# Side-chain replacements in a nanobody against a MafI family immunity protein

The target is a MafI family immunity protein from Suttonella indologenes.

Target sequence: MMIARIVRNLKIKNKLLFIFDKYKEQFSKTDLPYFINDEIELVEYGEYAIALENFCSNLYEFNVKIFQEDLEIIKECATLMKLKEETWNFIETI

Starting nanobody, numbered sequentially along the chain: QVQLQESGGGLVQPGGSLRLSCAASGTTSSRSRRGWYRQAPGKERELVASINRFGRIYYAESVEGRFTISRDNVKNTLYLQMNSLKPEDTAMYYCRDFRHNSWGQGTQVTVSS

A model of the two together, with the target as the first chain:
Amino acid sequence: MMIARIVRNLKIKNKLLFIFDKYKEQFSKTDLPYFINDEIELVEYGEYAIALENFCSNLYEFNVKIFQEDLEIIKECATLMKLKEETWNFIETI
Amino acid sequence: QVQLQESGGGLVQPGGSLRLSCAASGTTSSRSRRGWYRQAPGKERELVASINRFGRIYYAESVEGRFTISRDNVKNTLYLQMNSLKPEDTAMYYCRDFRHNSWGQGTQVTVSS
Repeated sequence: MMIARIVRNLKIKNKLLFIFDKYKEQFSKTDLPYFINDEIELVEYGEYAIALENFCSNLYEFNVKIFQEDLEIIKECATLMKLKEETWNFIETI
Repeated sequence: QVQLQESGGGLVQPGGSLRLSCAASGTTSSRSRRGWYRQAPGKERELVASINRFGRIYYAESVEGRFTISRDNVKNTLYLQMNSLKPEDTAMYYCRDFRHNSWGQGTQVTVSS
């Protein structure tokens, strides 16, 4: 039980950091390039749901489209955290 | 298409308060991050505060604790309550809708004795 929660949290953390790092450069081209660093910091502090919500909102707000396989990772993280579909259902893909 | 109109600026003394409003009209109201920027003469426009679709708020360090952003999704209006105003807060304040990259015309805030 405790080990399973630790493994789940580590999976979520690693997936979020992978996605955030992958798209970090696209945010560097916006007029608010520092927002992604705040999201990474939230992940490091264990605030995974807030970090994912902010990241998804920023994708929409800055017109950043992502690959379908990356959206599937986001959906998986949202499911693991029991977040609603509204967390990601507005994200546009390439 | 989103049109934005700011109001509520003016001349106030240091330590005073003002409340800015930004009325939005057009296609969608609550799904985009909206925020307040300011630009002082000879300076770059800077983000002061914003609120995203999930209600998460950002404040610039220079205004945190003094300014409060809020929104009314029914009225499609963004607010900035500015307290404990300082001369360095003097600027033209602009409302922005991030998704549509739409800007208002601005409202002047002047803090002077």

All structures and effects on binding here are computed predictions, not measurements.

## Trial 1: S32D and S50K

With S32D in CDR1 and S50K in CDR2, the modelled interface deteriorates sharply. In the parent, the best design so far, S32 only grazes target Y60 and E61, and S50 grazes target F35. The variant cannot be placed reliably, and losing such light contacts does not explain why.

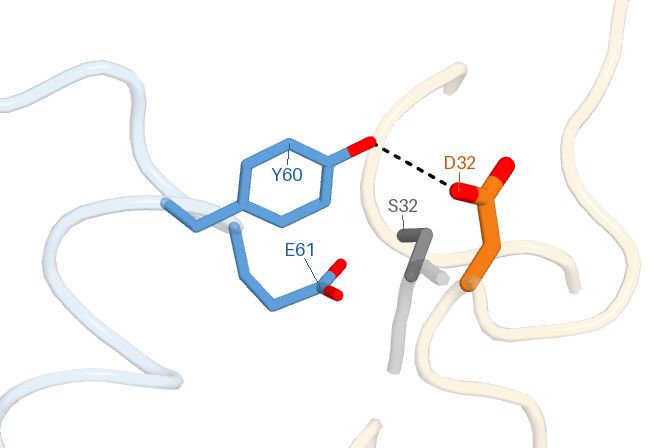
S32D beside target Y60 and E61, with the old side chain gray, the new one orange and target residues blue. The close-ups each come from a single predicted structure, whose polar contacts are dashed; the text counts only contacts that most of the models share.

## Trial 2: R53I, R96V and F98L

The modelled interface deteriorates greatly with R53I in CDR2 and R96V and F98L in CDR3. The parent's R53 rests against target S57 and F90, its R96 forms a salt bridge with target D31, and its F98 lies against target L32 and F62. No dependable pose emerges. Valine cannot keep the salt bridge, but any of the replacements could be responsible.

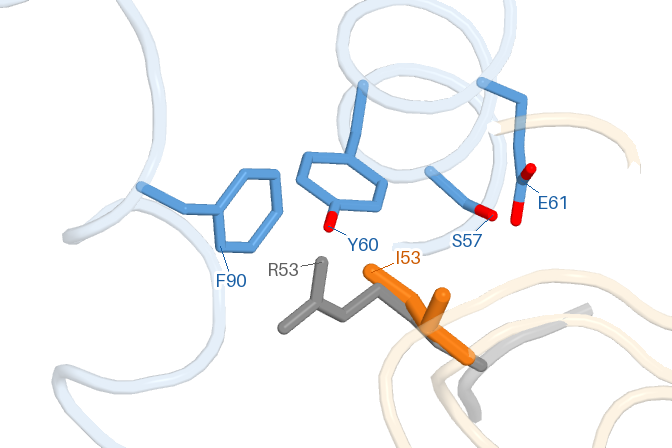
R53I with target S57, Y60, E61 and F90.

## Trial 3: R53I and F54L

Pairing R53I with F54L makes the modelled interface deteriorate severely. In the parent's CDR2, the F54 ring sits against target E53, S57, T87 and F90, sharing part of that patch with its neighbor R53. The variant's position is uncertain; smaller aliphatic side chains may cover the patch poorly.

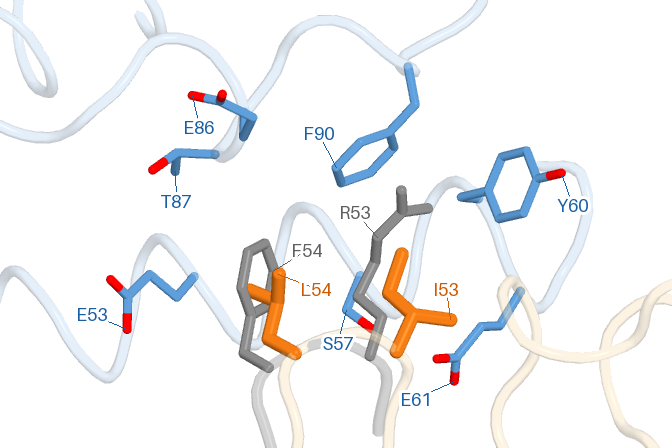
F54L and R53I near target E53, S57, T87 and F90.

## Trial 4: R31I, R53L and R99M

R31I, R53L and R99M bring a large deterioration in the modelled interface. Binder R31 merely brushes target Y60, but R99 in CDR3 hydrogen-bonds to the target's Y60 backbone and N63 and pairs with target E92. Methionine cannot reproduce that polar network, though with R53 also replaced and no trustworthy pose, the cause stays open.

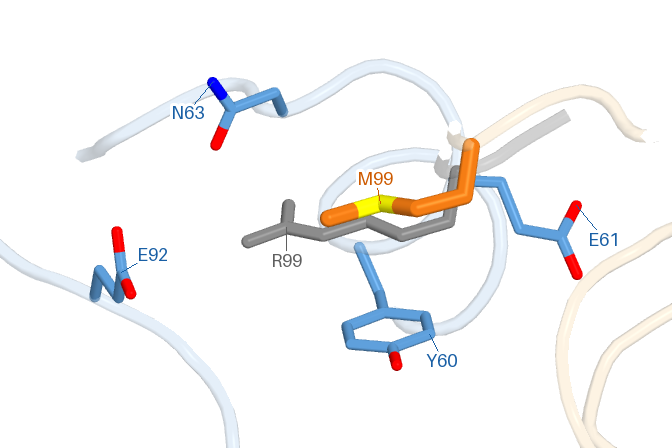
R99M among target Y60, E61, N63 and E92.

## Trial 5: F54P and R56H

After F54P and R56H in CDR2, the modelled interface deteriorates. Proline still touches target E53 and S57 but no longer reaches target T87 and F90. Histidine stays against target I50 and trades arginine's salt bridge with target E53 for hydrogen bonds to that residue and target N54. Binder N52 and R53 also lose their packing against target S57. The missing ring is a plausible cause, but it is not tested alone.

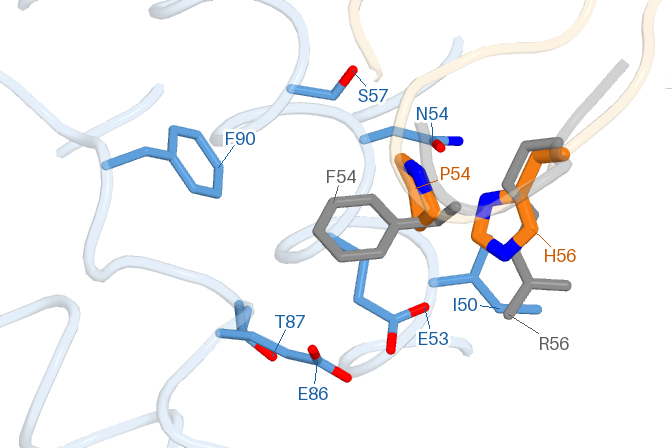
F54P and R56H with target I50, E53, N54, S57, T87 and F90.

## Trial 6: S50K, R96P, F98L and R99T

The modelled interface deteriorates steeply under S50K, R96P, F98L and R99T. The variant has no reliable placement. CDR3 gives up the arginines that pair with target D31 and E92, plus the ring against target L32 and F62, which is probably too much at once.

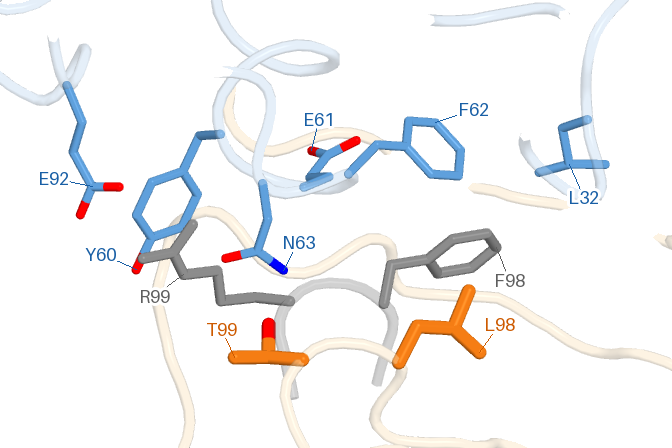
R99T and F98L, overlaid on the earlier design's pose, with target L32, Y60, F62, N63 and E92.

## Trial 7: R33G and R56H

With R33G in CDR1 and R56H, the modelled interface improves, and this variant becomes the parent. Binder R33 touches target F35, hydrogen-bonds to target N58 and forms a salt bridge with target E61; glycine keeps only a backbone hydrogen bond to that glutamate. Binder H56 lies against target I50 and N54 and hydrogen-bonds to target E53.

Elsewhere, binder L47 and F98 gain target P33 while losing target L32 and F62, respectively. Binder R53 gains a backbone hydrogen bond to target S57, and binder R99 loses its salt bridge. Removing a bulky side chain may let the loops settle differently, but the contacts alone do not explain the gain.

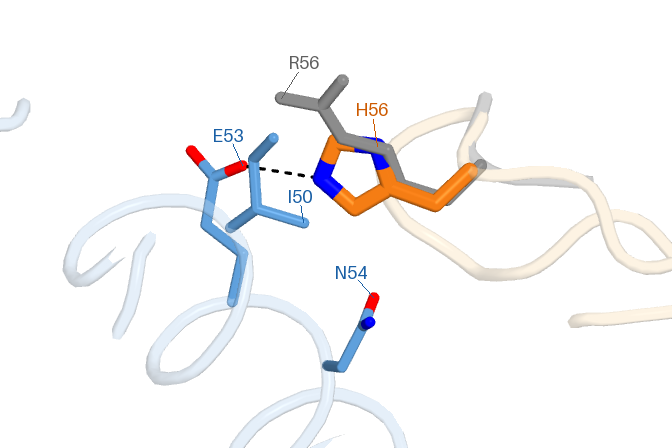
R56H beside target I50, E53 and N54.

## Trial 8: S32D, S50K and R99N

Adding S32D, S50K and R99N improves the modelled interface, and all three carry forward. Where binder S50 only skims target P33, K50 lies along target L32 and F35 and forms a salt bridge with target E61. Binder D32 makes no lasting contact, N99 keeps only packing against target Y60, and the backbone hydrogen bonds from binder G33 and R53 drop out.

S32D and S50K fare very differently in trial 1. One reading is that lysine can use target E61 only once binder R33 has vacated it, although the backgrounds also differ at positions 56 and 99.

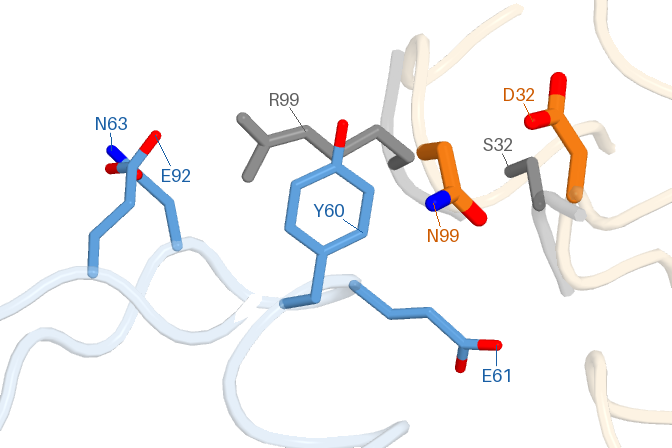
R99N and S32D with target Y60, E61, N63 and E92.

## Trial 9: S29D and Y58D

S29D and Y58D cause the modelled interface to deteriorate markedly. The parent's S29 has no persistent contact, while its Y58 in CDR2 leans on target F35. The variant's pose is unresolved, but a carboxylate is likely a poor partner for that hydrophobic ring.

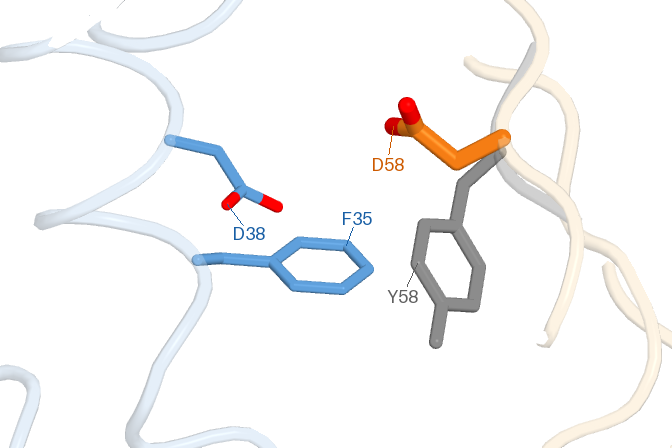
Y58D, superimposed on the earlier design's pose, near target F35 and D38.

## Trial 10: G33D, R53I, F54V and N99T

A large deterioration of the modelled interface follows G33D, R53I, F54V and N99T. No credible pose is found. Judging from the parent, aspartate at 33 would put a negative charge beside target E61, and valine at 54 would cover less of the surface around target T87 and F90.

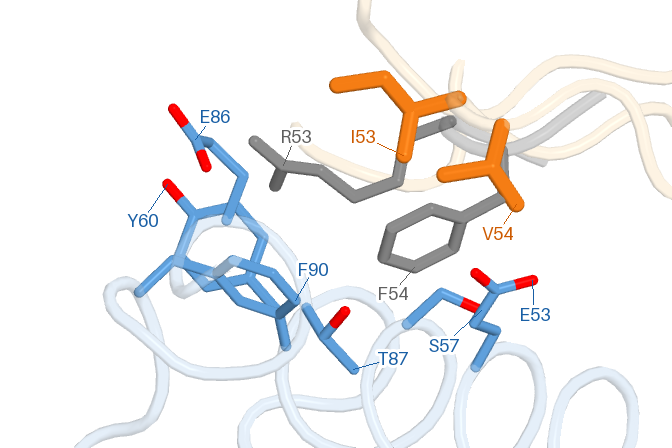
F54V and R53I, laid onto the earlier design's pose, with target E53, S57, T87 and F90.

## Trial 11: S29D, S30P, R31L and H100S

The modelled interface improves with S29D, S30P and R31L in CDR1 and H100S in CDR3, giving a new parent. None of the old residues holds a stable target contact, and of the new ones only D29 does, resting against target Y60 and hydrogen-bonding to it.

Binder K50 gains a hydrogen bond to target N58, and binder D32 now meets target Y60, though close to the like-charged target E61. Binder L47, K50 and Y58 all leave target F35. The new D29 bond may help, as may a loop stiffened by proline, but neither is isolated. Tolerance of S29D here points toward Y58D as the problem in trial 9.

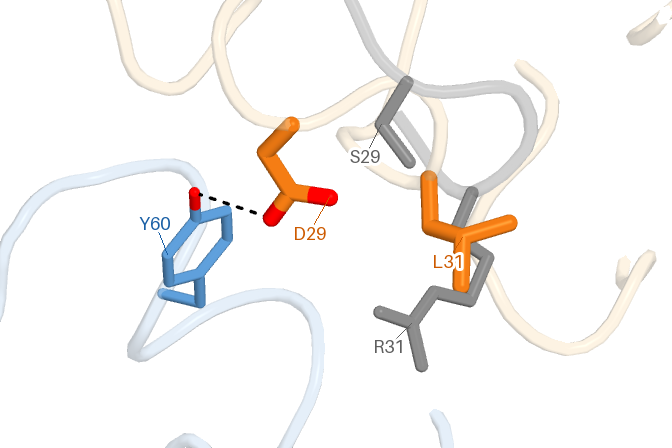
S29D and R31L with target Y60.

## Trial 12: D29M and N52V

With D29M and N52V, the modelled interface deteriorates heavily. The parent's D29 hydrogen-bonds to target Y60, and its N52 in CDR2 to target N54 and S57. Neither new side chain can stand in for those bonds, which may be why the variant finds no convincing position.

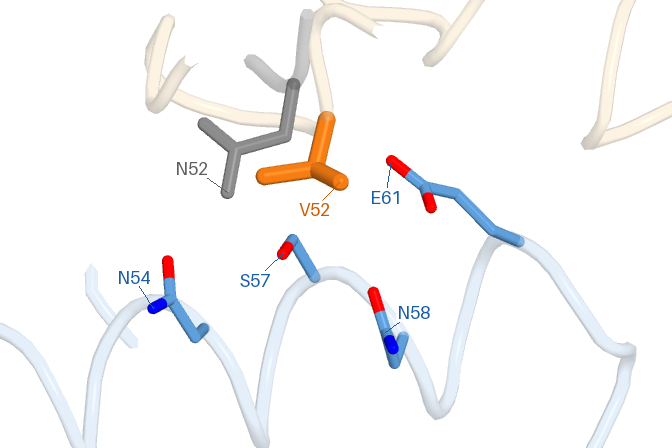
N52V, overlaid on the earlier design's pose, with target N54, S57, N58 and E61.

## Trial 13: G33A, R53H, F54K and N99L

Combining G33A, R53H, F54K and N99L makes the modelled interface deteriorate drastically. In this parent, the G33 backbone again bonds to target E61, and N99 hydrogen-bonds to target N63 and the backbone of target Y60 and E61. The variant's pose is uncertain. Leucine lacks asparagine's amide, and lysine at 54 would bring a charge toward target F90; either could contribute.

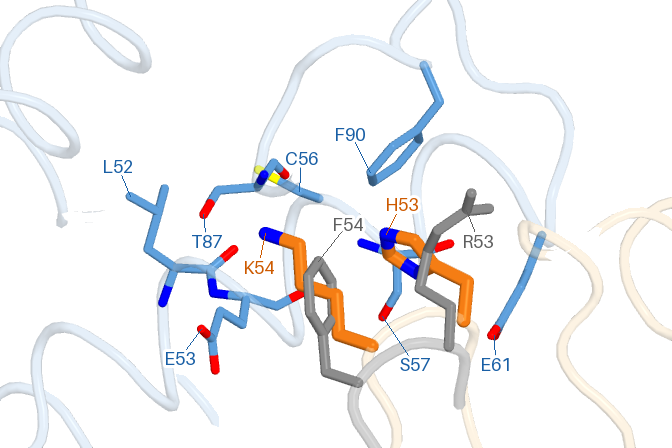
F54K and R53H, placed on the earlier design's pose, near target E53, S57, T87 and F90.

## Trial 14: G33N, K50N and F54A

The modelled interface deteriorates strongly after G33N, K50N and F54A. The complex is not predicted with confidence. Asparagine at 50 cannot keep the salt bridge to target E61, alanine removes the ring that meets target F90, and a side chain at 33 might add crowding.

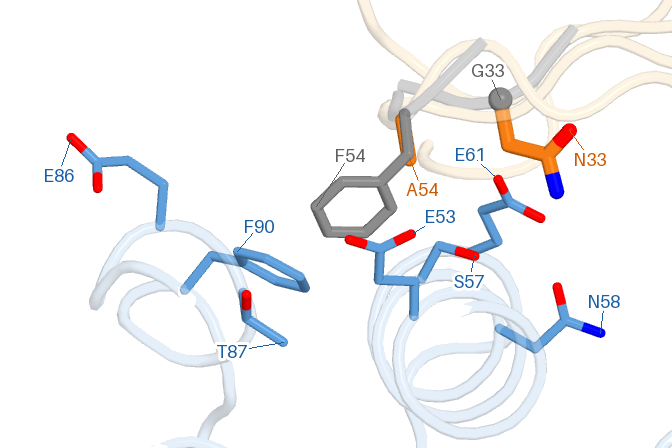
F54A and G33N, laid onto the earlier design's pose, with target E53, S57, N58, E61 and F90.

## Trial 15: F54A and N99T

Under F54A and N99T, the modelled interface deteriorates sharply. Binder A54 touches target E53 and makes a backbone hydrogen bond to target S57, but loses target T87 and F90. Binder T99 stays against target Y60 without any of asparagine's hydrogen bonds, and binder D29 and D32 let go of that tyrosine. Both replacements shed contacts, so both plausibly contribute.

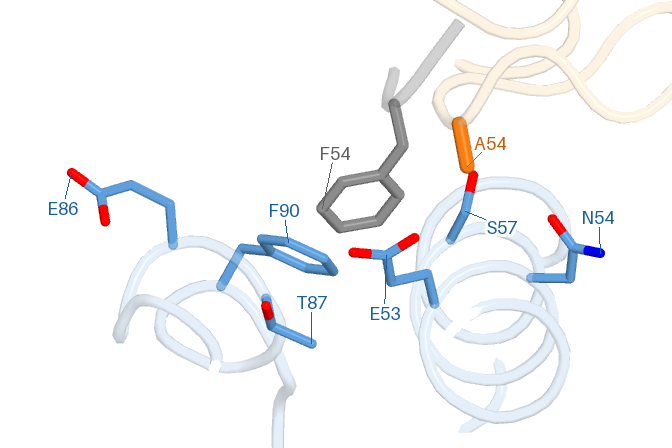
F54A with target E53, N54, S57, T87 and F90.

## Trial 16: D32Y, G33A, F54Y and F98Y

D32Y, G33A, F54Y and F98Y produce a severe deterioration in the modelled interface. Removing D32 should ease repulsion from target E61, yet no reliable pose results. Every replacement adds bulk, so crowding is possible, including where binder F54 meets target F90 and binder F98 meets target E61 and F62.

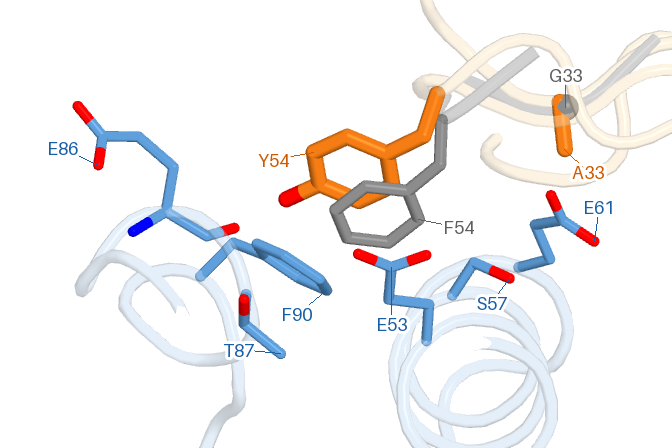
F54Y and G33A, superimposed on the earlier design's pose, with target E53, S57, E61, T87 and F90.

## Trial 17: G33Y and H56R

With G33Y and H56R, the modelled interface deteriorates greatly. The parent's H56 touches target I50 and hydrogen-bonds to target E53; the variant cannot be positioned with confidence. Since the starting design accommodates arginine at 56, suspicion falls more on tyrosine at 33, which may compete with binder K50 for room near target E61.

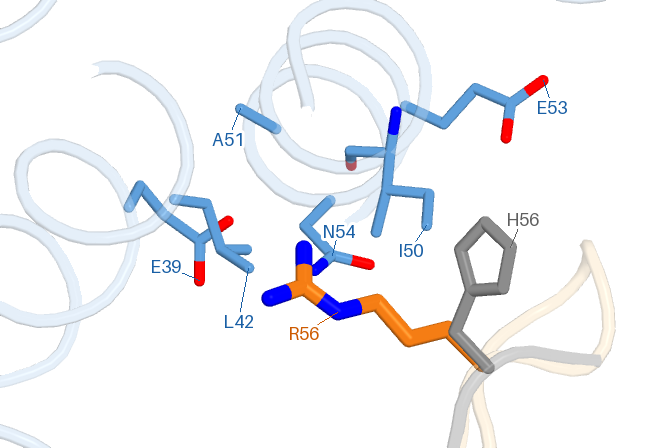
H56R, overlaid on the earlier design's pose, near target I50, E53 and N54.

## Trial 18: D32K and N52G

The modelled interface deteriorates with D32K and N52G. Lysine removes the like-charge approach to target E61 but finds no stable partner, and binder positions 29 and 32 both lose target Y60. Glycine gives up the hydrogen bonds to target N54 and S57 and only brushes target E61. New contacts, such as binder K50 against target F62, apparently do not compensate.

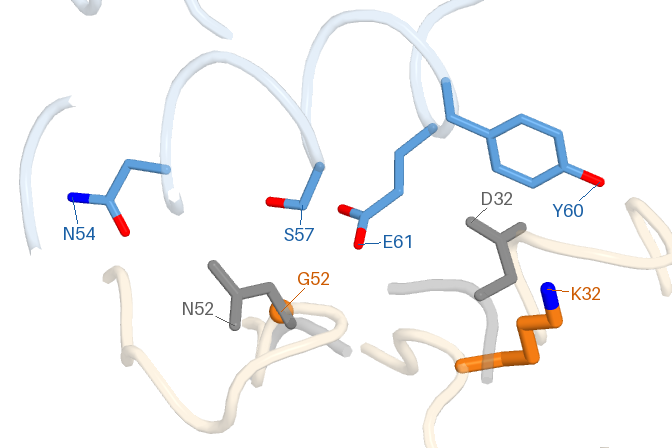
N52G and D32K with target N54, S57, Y60 and E61.

## The resulting design and what the predictions favor

The best design comes from trial 11, and its confidently modelled interface is greatly improved over the start. It carries S29D, S30P, R31L, S32D, R33G, S50K, R56H, R99N and H100S.

Final sequence: QVQLQESGGGLVQPGGSLRLSCAASGTTDPLDGRGWYRQAPGKERELVAKINRFGHIYYAESVEGRFTISRDNVKNTLYLQMNSLKPEDTAMYYCRDFNSNSWGQGTQVTVSS

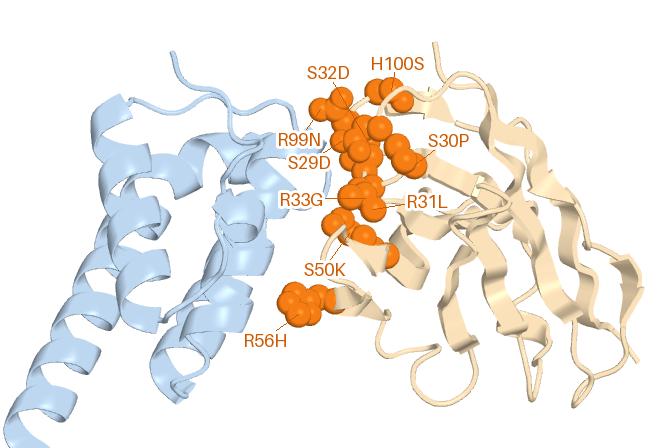
The whole final complex, with the target pale blue, the binder pale orange and side chains that differ from the start as orange spheres.

The predictions favor a CDR2 that follows the target helix from I50 to E61. On the binder, that means phenylalanine at 54 and arginine at 53 against target S57 and F90, hydrogen-bonding side chains at 52 and 56, and lysine at 50 reaching target E61, with glycine at 33 probably making room.

Around that core, they favor short polar side chains, binder D29 and N99, at target Y60, with the asparagine also reaching target N63. Binder F98 supplies a ring against target F62, binder R96 and framework Y37 hold target D31, and framework L47 covers target L32.

They disfavor variants that replace binder F54, strip the polar side chain from 52, make 99 hydrophobic, put an acid at 58 or add a side chain at 33 once K50 is in the parent. Every trial combines replacements, so these preferences for single positions remain inferences.